Reading a nanobody interface on 7-cyano-7-deazaguanine reductase

A tyrosine ends the target chain, offering a binder an aromatic ring to lean on and a hydroxyl for hydrogen bonding. The target is 7-cyano-7-deazaguanine reductase from Vulcanisaeta, and the site includes this tail, a helix, and nearby strands and loops. All structures and binding effects here are predicted by computation, and none is measured by experiment.

Target sequence: MIKSIVAKPVDRVELETGFTAICPIDGSVDNYSLRIMYRPRCSSDECTYVELSSLREFLDSFRNKAVYHEDVLNEIMNEIIEAANPSELTIILISEYKGIKYVIERKLNMPDY

Starting nanobody sequence: DVQLVESGGGLVQAGGSLRLSCAASGFTFSKHNMYWGRQAPGKGREWVSDINRKGGFTYYASSVKGRFTISRDNAKNTLYLQMNNLKPEDTALYYCVKIVFDGVDYRPVWGQGTQVTVSS

Every substitution is in the nanobody, whose binding loops are CDR1, CDR2 and CDR3. Each design is compared with the baseline, the best design so far, which is initially the starting sequence.

1. Q: Asn33 in CDR1 hydrogen bonds to the target helix at Ile81 and Glu82, and the backbone of Val104 in CDR3 bonds to target Arg106. What do Asn33Lys and Val104Glu do together? A: The design ranks worse, and its bound position cannot be modelled reliably. A long lysine may be unable to reproduce asparagine's close bonds to the helix backbone, though either substitution could be responsible.

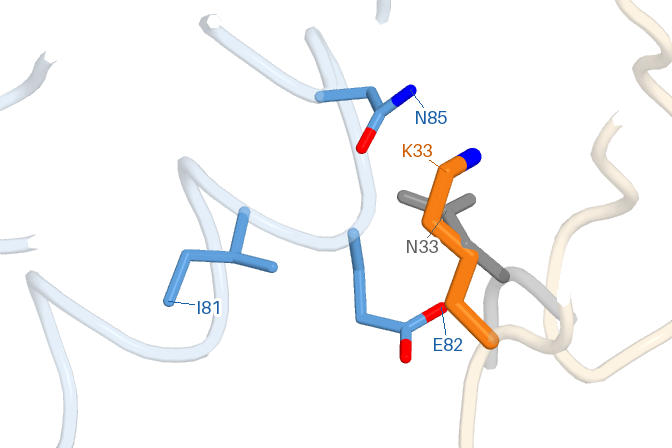
Asn33Lys beside target Ile81, Glu82 and Asn85, with the old side chain in gray, the new one in orange and target residues in blue. Dashes in these pictures mark polar contacts in a single prediction; the description keeps to bonds found in a majority of the models.

2. Q: Arg53 in CDR2 lies against target Met1 and Glu82, bonds to the backbone of Ile2 and forms a salt bridge with Glu79. What follows from Arg53Leu with Val104Pro, at the backbone contact to target Arg106? A: Predicted affinity decreases sharply, and no dependable complex emerges. Leucine cannot make arginine's polar contacts, and proline may distort CDR3, so both are plausible causes.

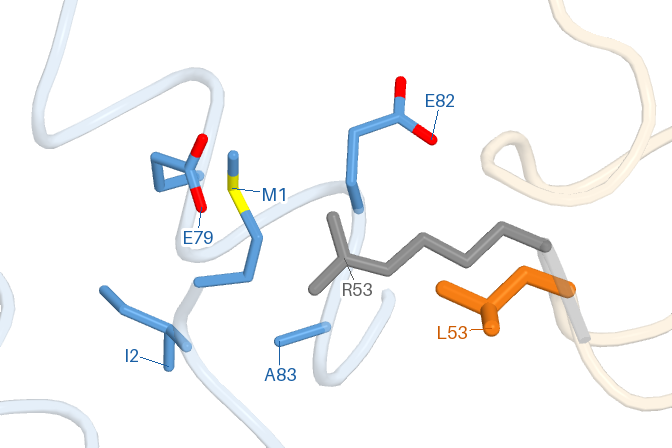
Arg53Leu near target Met1, Ile2, Glu79 and Glu82.

3. Q: How does Arg53Tyr fare alone, placing an aromatic ring where arginine links the target's N terminus and helix? A: It ranks far worse, with the binder's placement uncertain. This time the loss belongs to position 53, which probably needs arginine's reach and positive charge beside target Glu79 and Glu82.

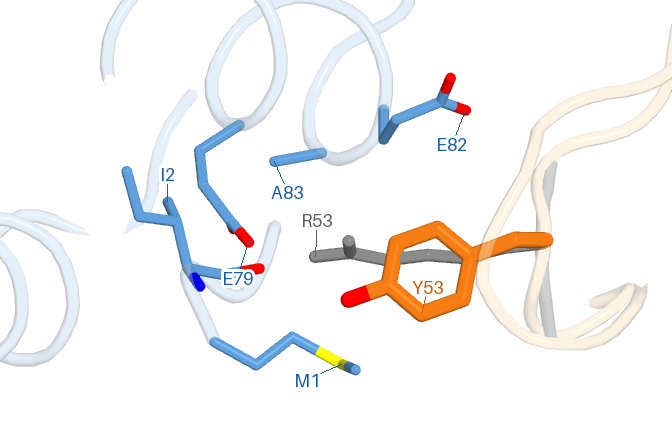
Arg53Tyr laid onto the baseline pose, with target Met1, Ile2, Glu79 and Glu82.

4. Q: In CDR1, Asn33 meets the target helix, while Tyr35 hydrogen bonds to target Asn85 and touches Met110. What is the effect of Asn33Tyr with Tyr35Ala? A: The pair is computed to be strongly unfavorable and yields no trustworthy contacts to inspect. A ring at 33 may crowd the helix, while alanine at 35 may leave a gap.

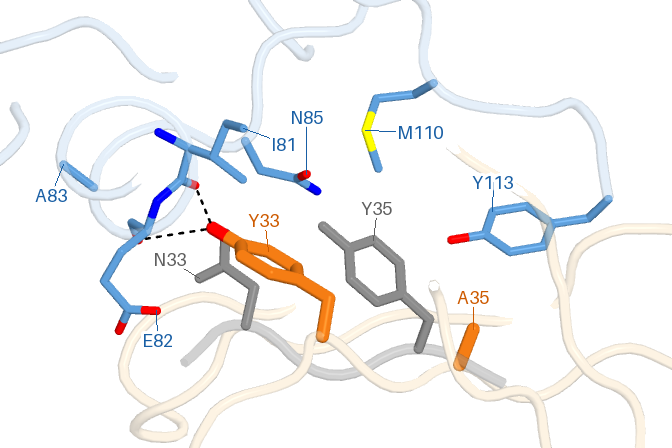
Asn33Tyr and Tyr35Ala with target Ile81, Glu82, Asn85 and Met110.

5. Q: Asp50 in CDR2 forms a salt bridge with target Arg41 and hydrogen bonds to Asn85 and Tyr113, whereas binder Gly56 has no lasting target contact. Where do Asp50Ser and Gly56Asp leave the design? A: It ranks better, and both substitutions enter the baseline. Ser50 only grazes target Asn85 and Tyr113, and Asp56 finds no regular partner. Binder Phe57 gains contact with target Ser43, Glu46 and Cys47, while binder Tyr59 and Tyr106 lose target Ser43 and Arg106, respectively. CDR2 may settle differently, but the contacts do not readily explain the gain.

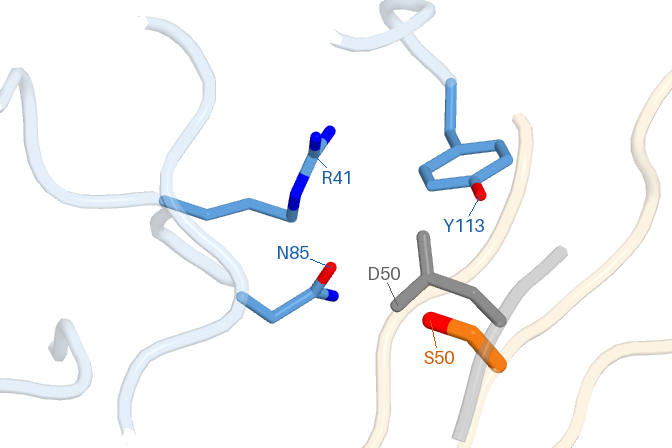
Asp50Ser with target Arg41, Asn85 and Tyr113.

6. Q: Neither Ile99 nor Gly103 in CDR3 consistently touches the target in this baseline. What happens with Ile99Pro and Gly103Asp? A: Predicted affinity decreases greatly, and the binding geometry is unresolved. Lost contacts cannot account for this. Adding proline and removing glycine both restrict the backbone, which may upset the shape of the loop.

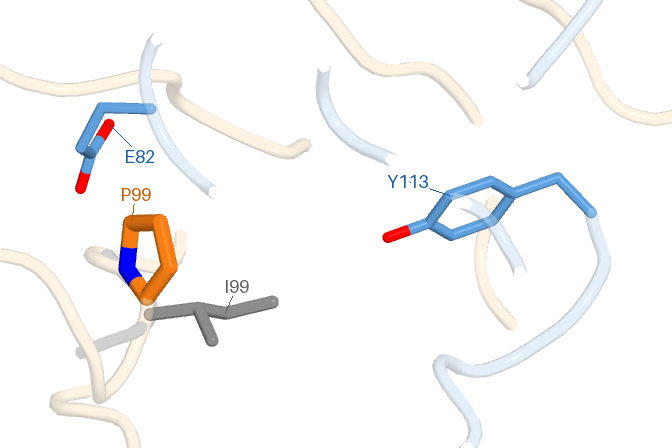
Ile99Pro laid onto the baseline pose, near target Glu82 and Tyr113.

7. Q: In CDR2, Phe57 covers target Val6, Ser43 and Glu46 through Thr48, while Tyr59 rests on target Arg41 and Cys42 and bonds to Thr48. How do Phe57Lys and Tyr59Asn compare? A: The design ranks far worse, without a convincing bound arrangement. Removing both rings probably takes away the broad surface that fits this patch, although their separate shares are unknown.

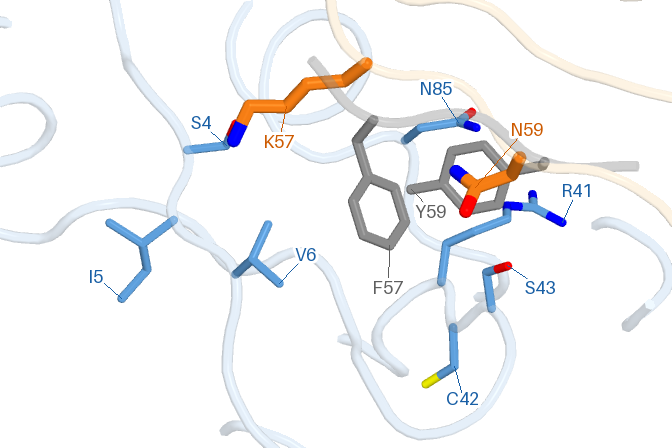
Phe57Lys and Tyr59Asn with target Val6, Arg41, Cys42 and Ser43.

8. Q: Ile99 in CDR3 still has no steady partner on the target. What does Ile99Phe do alone? A: Predicted affinity increases, and Phe99 is carried forward. Its ring lies against Met110, Pro111 and Tyr113 in the target's tail. The larger, flat side chain seems to reach nonpolar surface that isoleucine leaves uncovered.

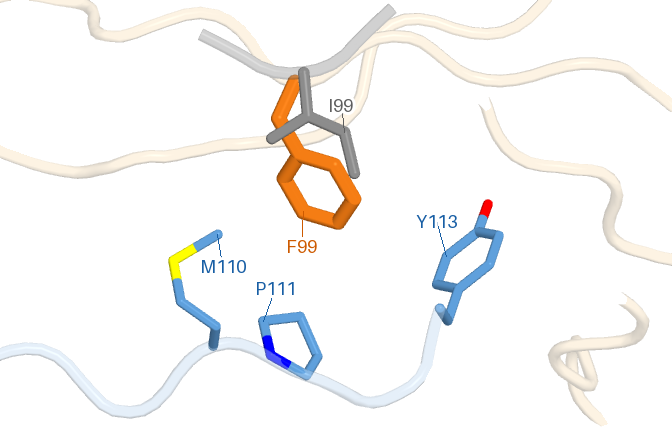
Ile99Phe with target Met110, Pro111 and Tyr113.

9. Q: Binder Phe57 sits on the target patch around Val6, and binder Phe99 now meets the tail. What comes of exchanging these rings through Phe57His and Phe99Trp? A: The combination is computed to be highly unfavorable, and the model cannot place the binder with confidence. Histidine is smaller and more polar, and tryptophan is bulkier, so either could spoil a fit that suits phenylalanine.

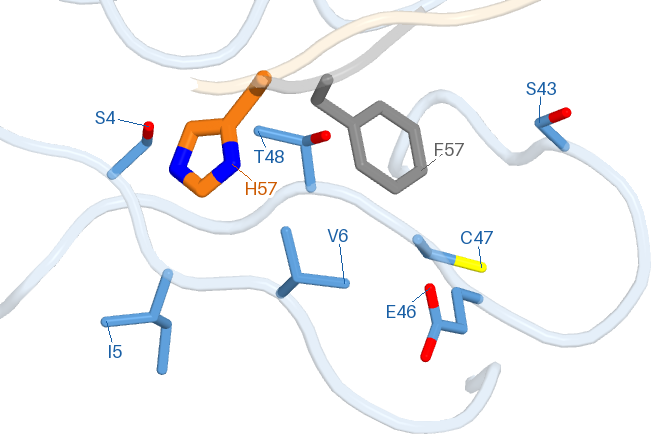
Phe57His with target Val6, Ser43, Glu46, Cys47 and Thr48.

10. Q: Binder Asn33 bonds to the backbone of target Ile81 and Glu82, and binder Phe99 touches target Met110, Pro111 and Tyr113. What about Asn33Phe with Phe99Tyr? A: This design ranks worse. Phe33 keeps its own backbone bond to target Glu82 and touches Ala84 and Asn85, but asparagine's side-chain bonds are gone. Tyr99 merely brushes target Glu82 and Tyr113, and binder Tyr106 loses target Met77 and Asn78. Poorer anchoring on the helix is a likely cause, though neither substitution is isolated.

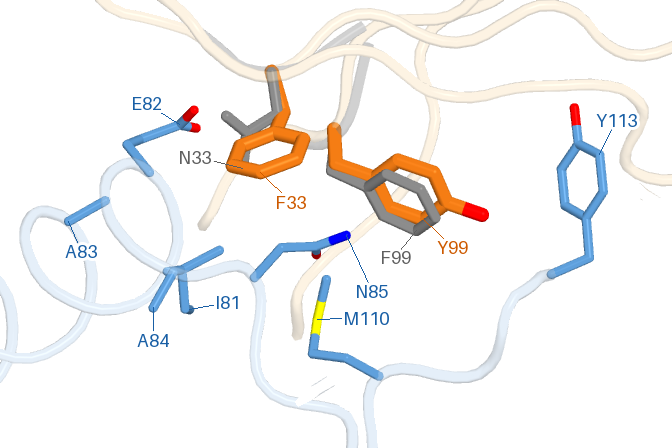
Asn33Phe and Phe99Tyr with target Ile81, Glu82, Asn85, Met110 and Tyr113.

11. Q: In CDR3, Phe101 rests on target Asn74, Met77 and Arg106, and Val104 lightly touches that same arginine. How do Phe101Glu and Val104Trp affect the prediction? A: Predicted affinity decreases steeply, leaving no reliable picture of the complex. Any attraction between glutamate and target Arg106 may be outweighed by the lost ring, or tryptophan may be too large for its place.

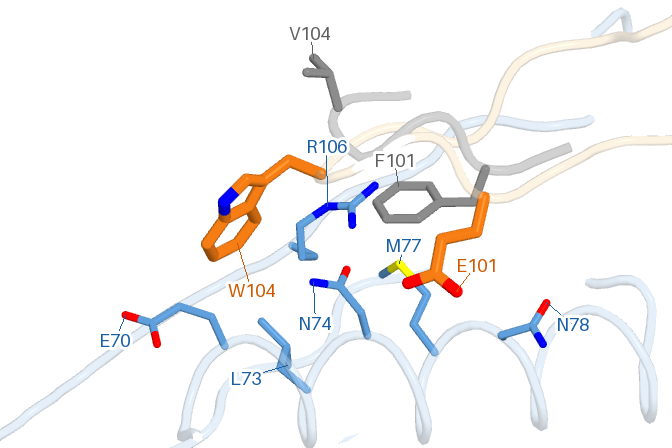
Phe101Glu and Val104Trp with target Asn74, Met77, Asn78 and Arg106.

12. Q: Binder Tyr35 bonds to target Asn85 and touches Tyr113, while binder Tyr59 contacts target Arg41, Cys42 and Thr48. What is the result of Tyr35Phe with Tyr59Arg? A: The pair is computed to be favorable and joins the baseline. Phe35 stays against target Tyr113. Arg59 forms a salt bridge with target Asp112 and bonds to the backbones of Cys42 and Tyr113. These links may offset its closeness to the positive target Arg41, though Phe35 could also contribute.

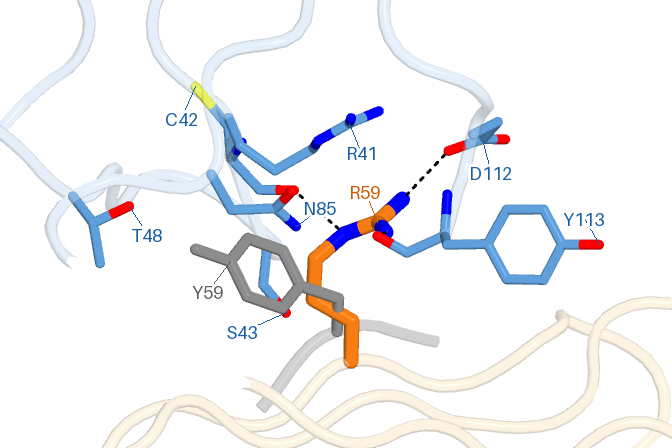
Tyr59Arg with target Arg41, Cys42, Asp112 and Tyr113.

13. Q: Binder Arg59 spans target Cys42, Asp112 and Tyr113 while sitting near the like charge of target Arg41. Which way does Arg59Thr move the design? A: It ranks worse. Thr59 touches only target Arg41, and new contacts elsewhere, including a backbone bond from binder Thr58 to target Ser43, do not compensate. In this baseline, with serine at binder position 50, arginine's links to the tail appear to outweigh the repulsion.

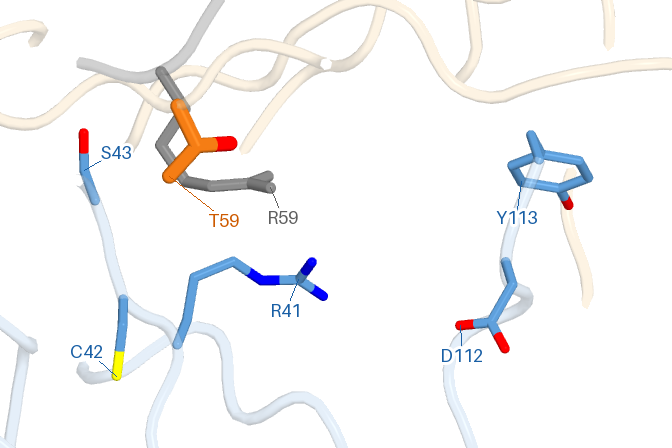
Arg59Thr with target Arg41, Ser43, Asp112 and Tyr113.

14. Q: His32 in CDR1 hydrogen bonds to target Glu82, and Phe99 in CDR3 lies on target Pro111 and Tyr113. What do His32Arg and Phe99Tyr bring? A: The ranking is essentially unchanged, so the baseline stays. Arg32 touches target Glu82 without the hydrogen bond, while Tyr99 gains a bond to target Tyr113 and loses Pro111. The substitutions may each be neutral, or their effects may cancel.

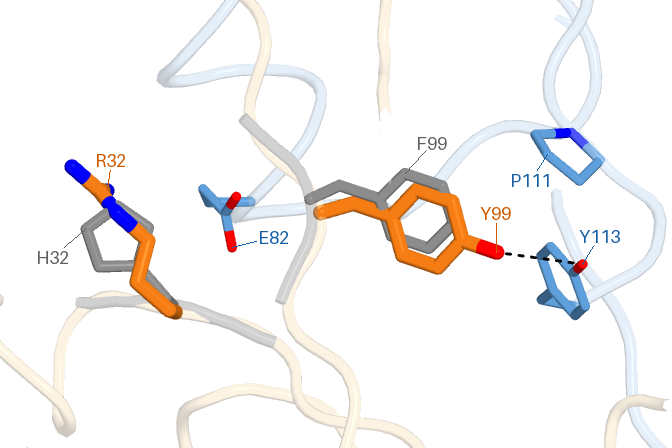
Phe99Tyr and His32Arg with target Glu82, Pro111 and Tyr113.

15. Q: In CDR2, Ser50 scarcely reaches target Tyr113, and Arg59 links the target's tail to its loop around Cys42. What happens when Ser50Asp accompanies Arg59Thr? A: The design ranks far better and becomes the baseline. Asp50 again forms a salt bridge with target Arg41 and bonds to Asn85 and Tyr113, while Thr59 fits against target Arg41, Ser43 and Tyr113. Binder Phe35 shifts onto target Met110 and Pro111, and binder Arg53 loses its bridge to target Glu79. Only Asp50 separates this from design 13, so it earns the credit alongside Thr59. Design 5 suggests that its value may depend on its neighbors.

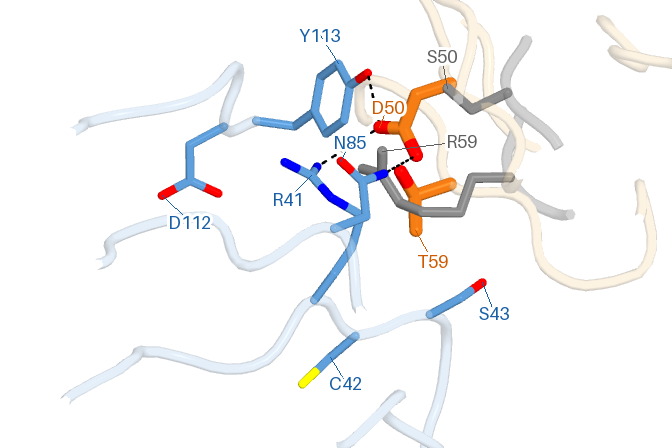
Arg59Thr and Ser50Asp with target Arg41, Ser43, Asn85 and Tyr113.

16. Q: In CDR1, Lys31 skims target Glu82, and Phe35 rests on target Met110 and Pro111. How does Lys31Tyr with Phe35Ile turn out? A: It is computed to be very unfavorable. Tyr31 reaches target Met1, but Ile35 touches target Tyr113 in place of Met110 and Pro111, and framework Trp47 also loses target Pro111. Branched isoleucine may support the tail less well than a flat ring, although Tyr31 could share the blame.

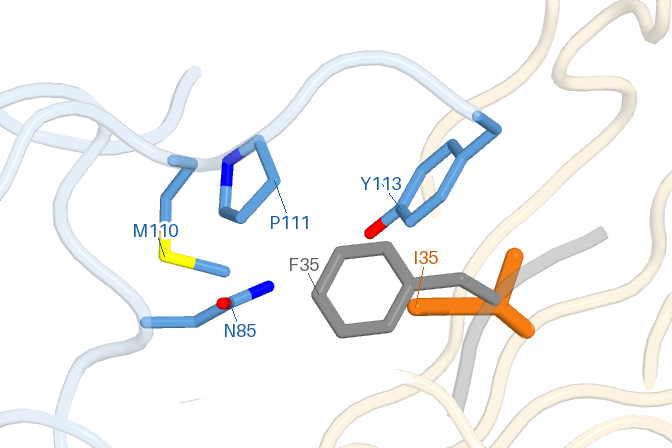
Phe35Ile with target Asn85, Met110, Pro111 and Tyr113.

Design 15 is the best overall, ranking far better than the start with a confidently modelled interface. It carries Tyr35Phe, Gly56Asp, Tyr59Thr and Ile99Phe, and position 50 is back to its starting aspartate.

Final sequence: DVQLVESGGGLVQAGGSLRLSCAASGFTFSKHNMFWGRQAPGKGREWVSDINRKGDFTTYASSVKGRFTISRDNAKNTLYLQMNNLKPEDTALYYCVKFVFDGVDYRPVWGQGTQVTVSS

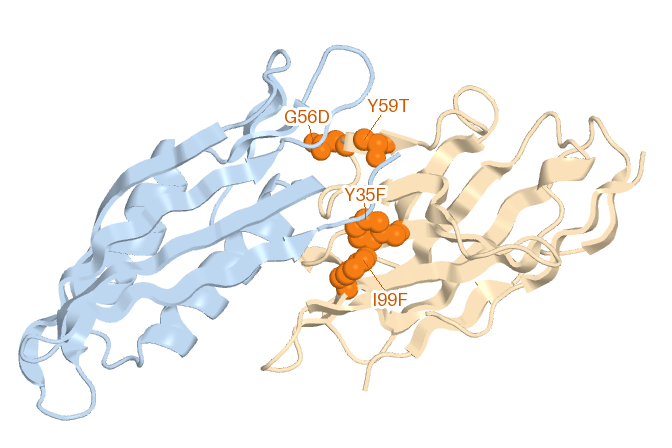
The whole final complex, with the target in pale blue, the binder in pale orange and side chains that differ from the start as orange spheres.

Against the target helix around Glu82, the predictions favor polar binder residues, particularly a compact asparagine at 33 and a long, positive arginine at 53. Beside target Arg41, Asn85 and Tyr113, they favor an acidic Asp50 paired with a small Thr59. These positions are best judged together, since threonine ranks below arginine at 59 when 50 is serine.

Around these polar contacts, the predictions favor aromatic rings on the binder. Phe35, Trp47 and Phe99 meet the target's tail, Phe57 covers the patch around target Val6, and Phe101 and Tyr106 lie along the target helix. Tyrosine may be tolerated at 99. The changes to avoid are replacing Arg53 with an uncharged, bulky residue and, on the less certain evidence of paired substitutions, enlarging Asn33, putting proline into CDR3, or giving up the six-membered rings at 35, 57 and 101.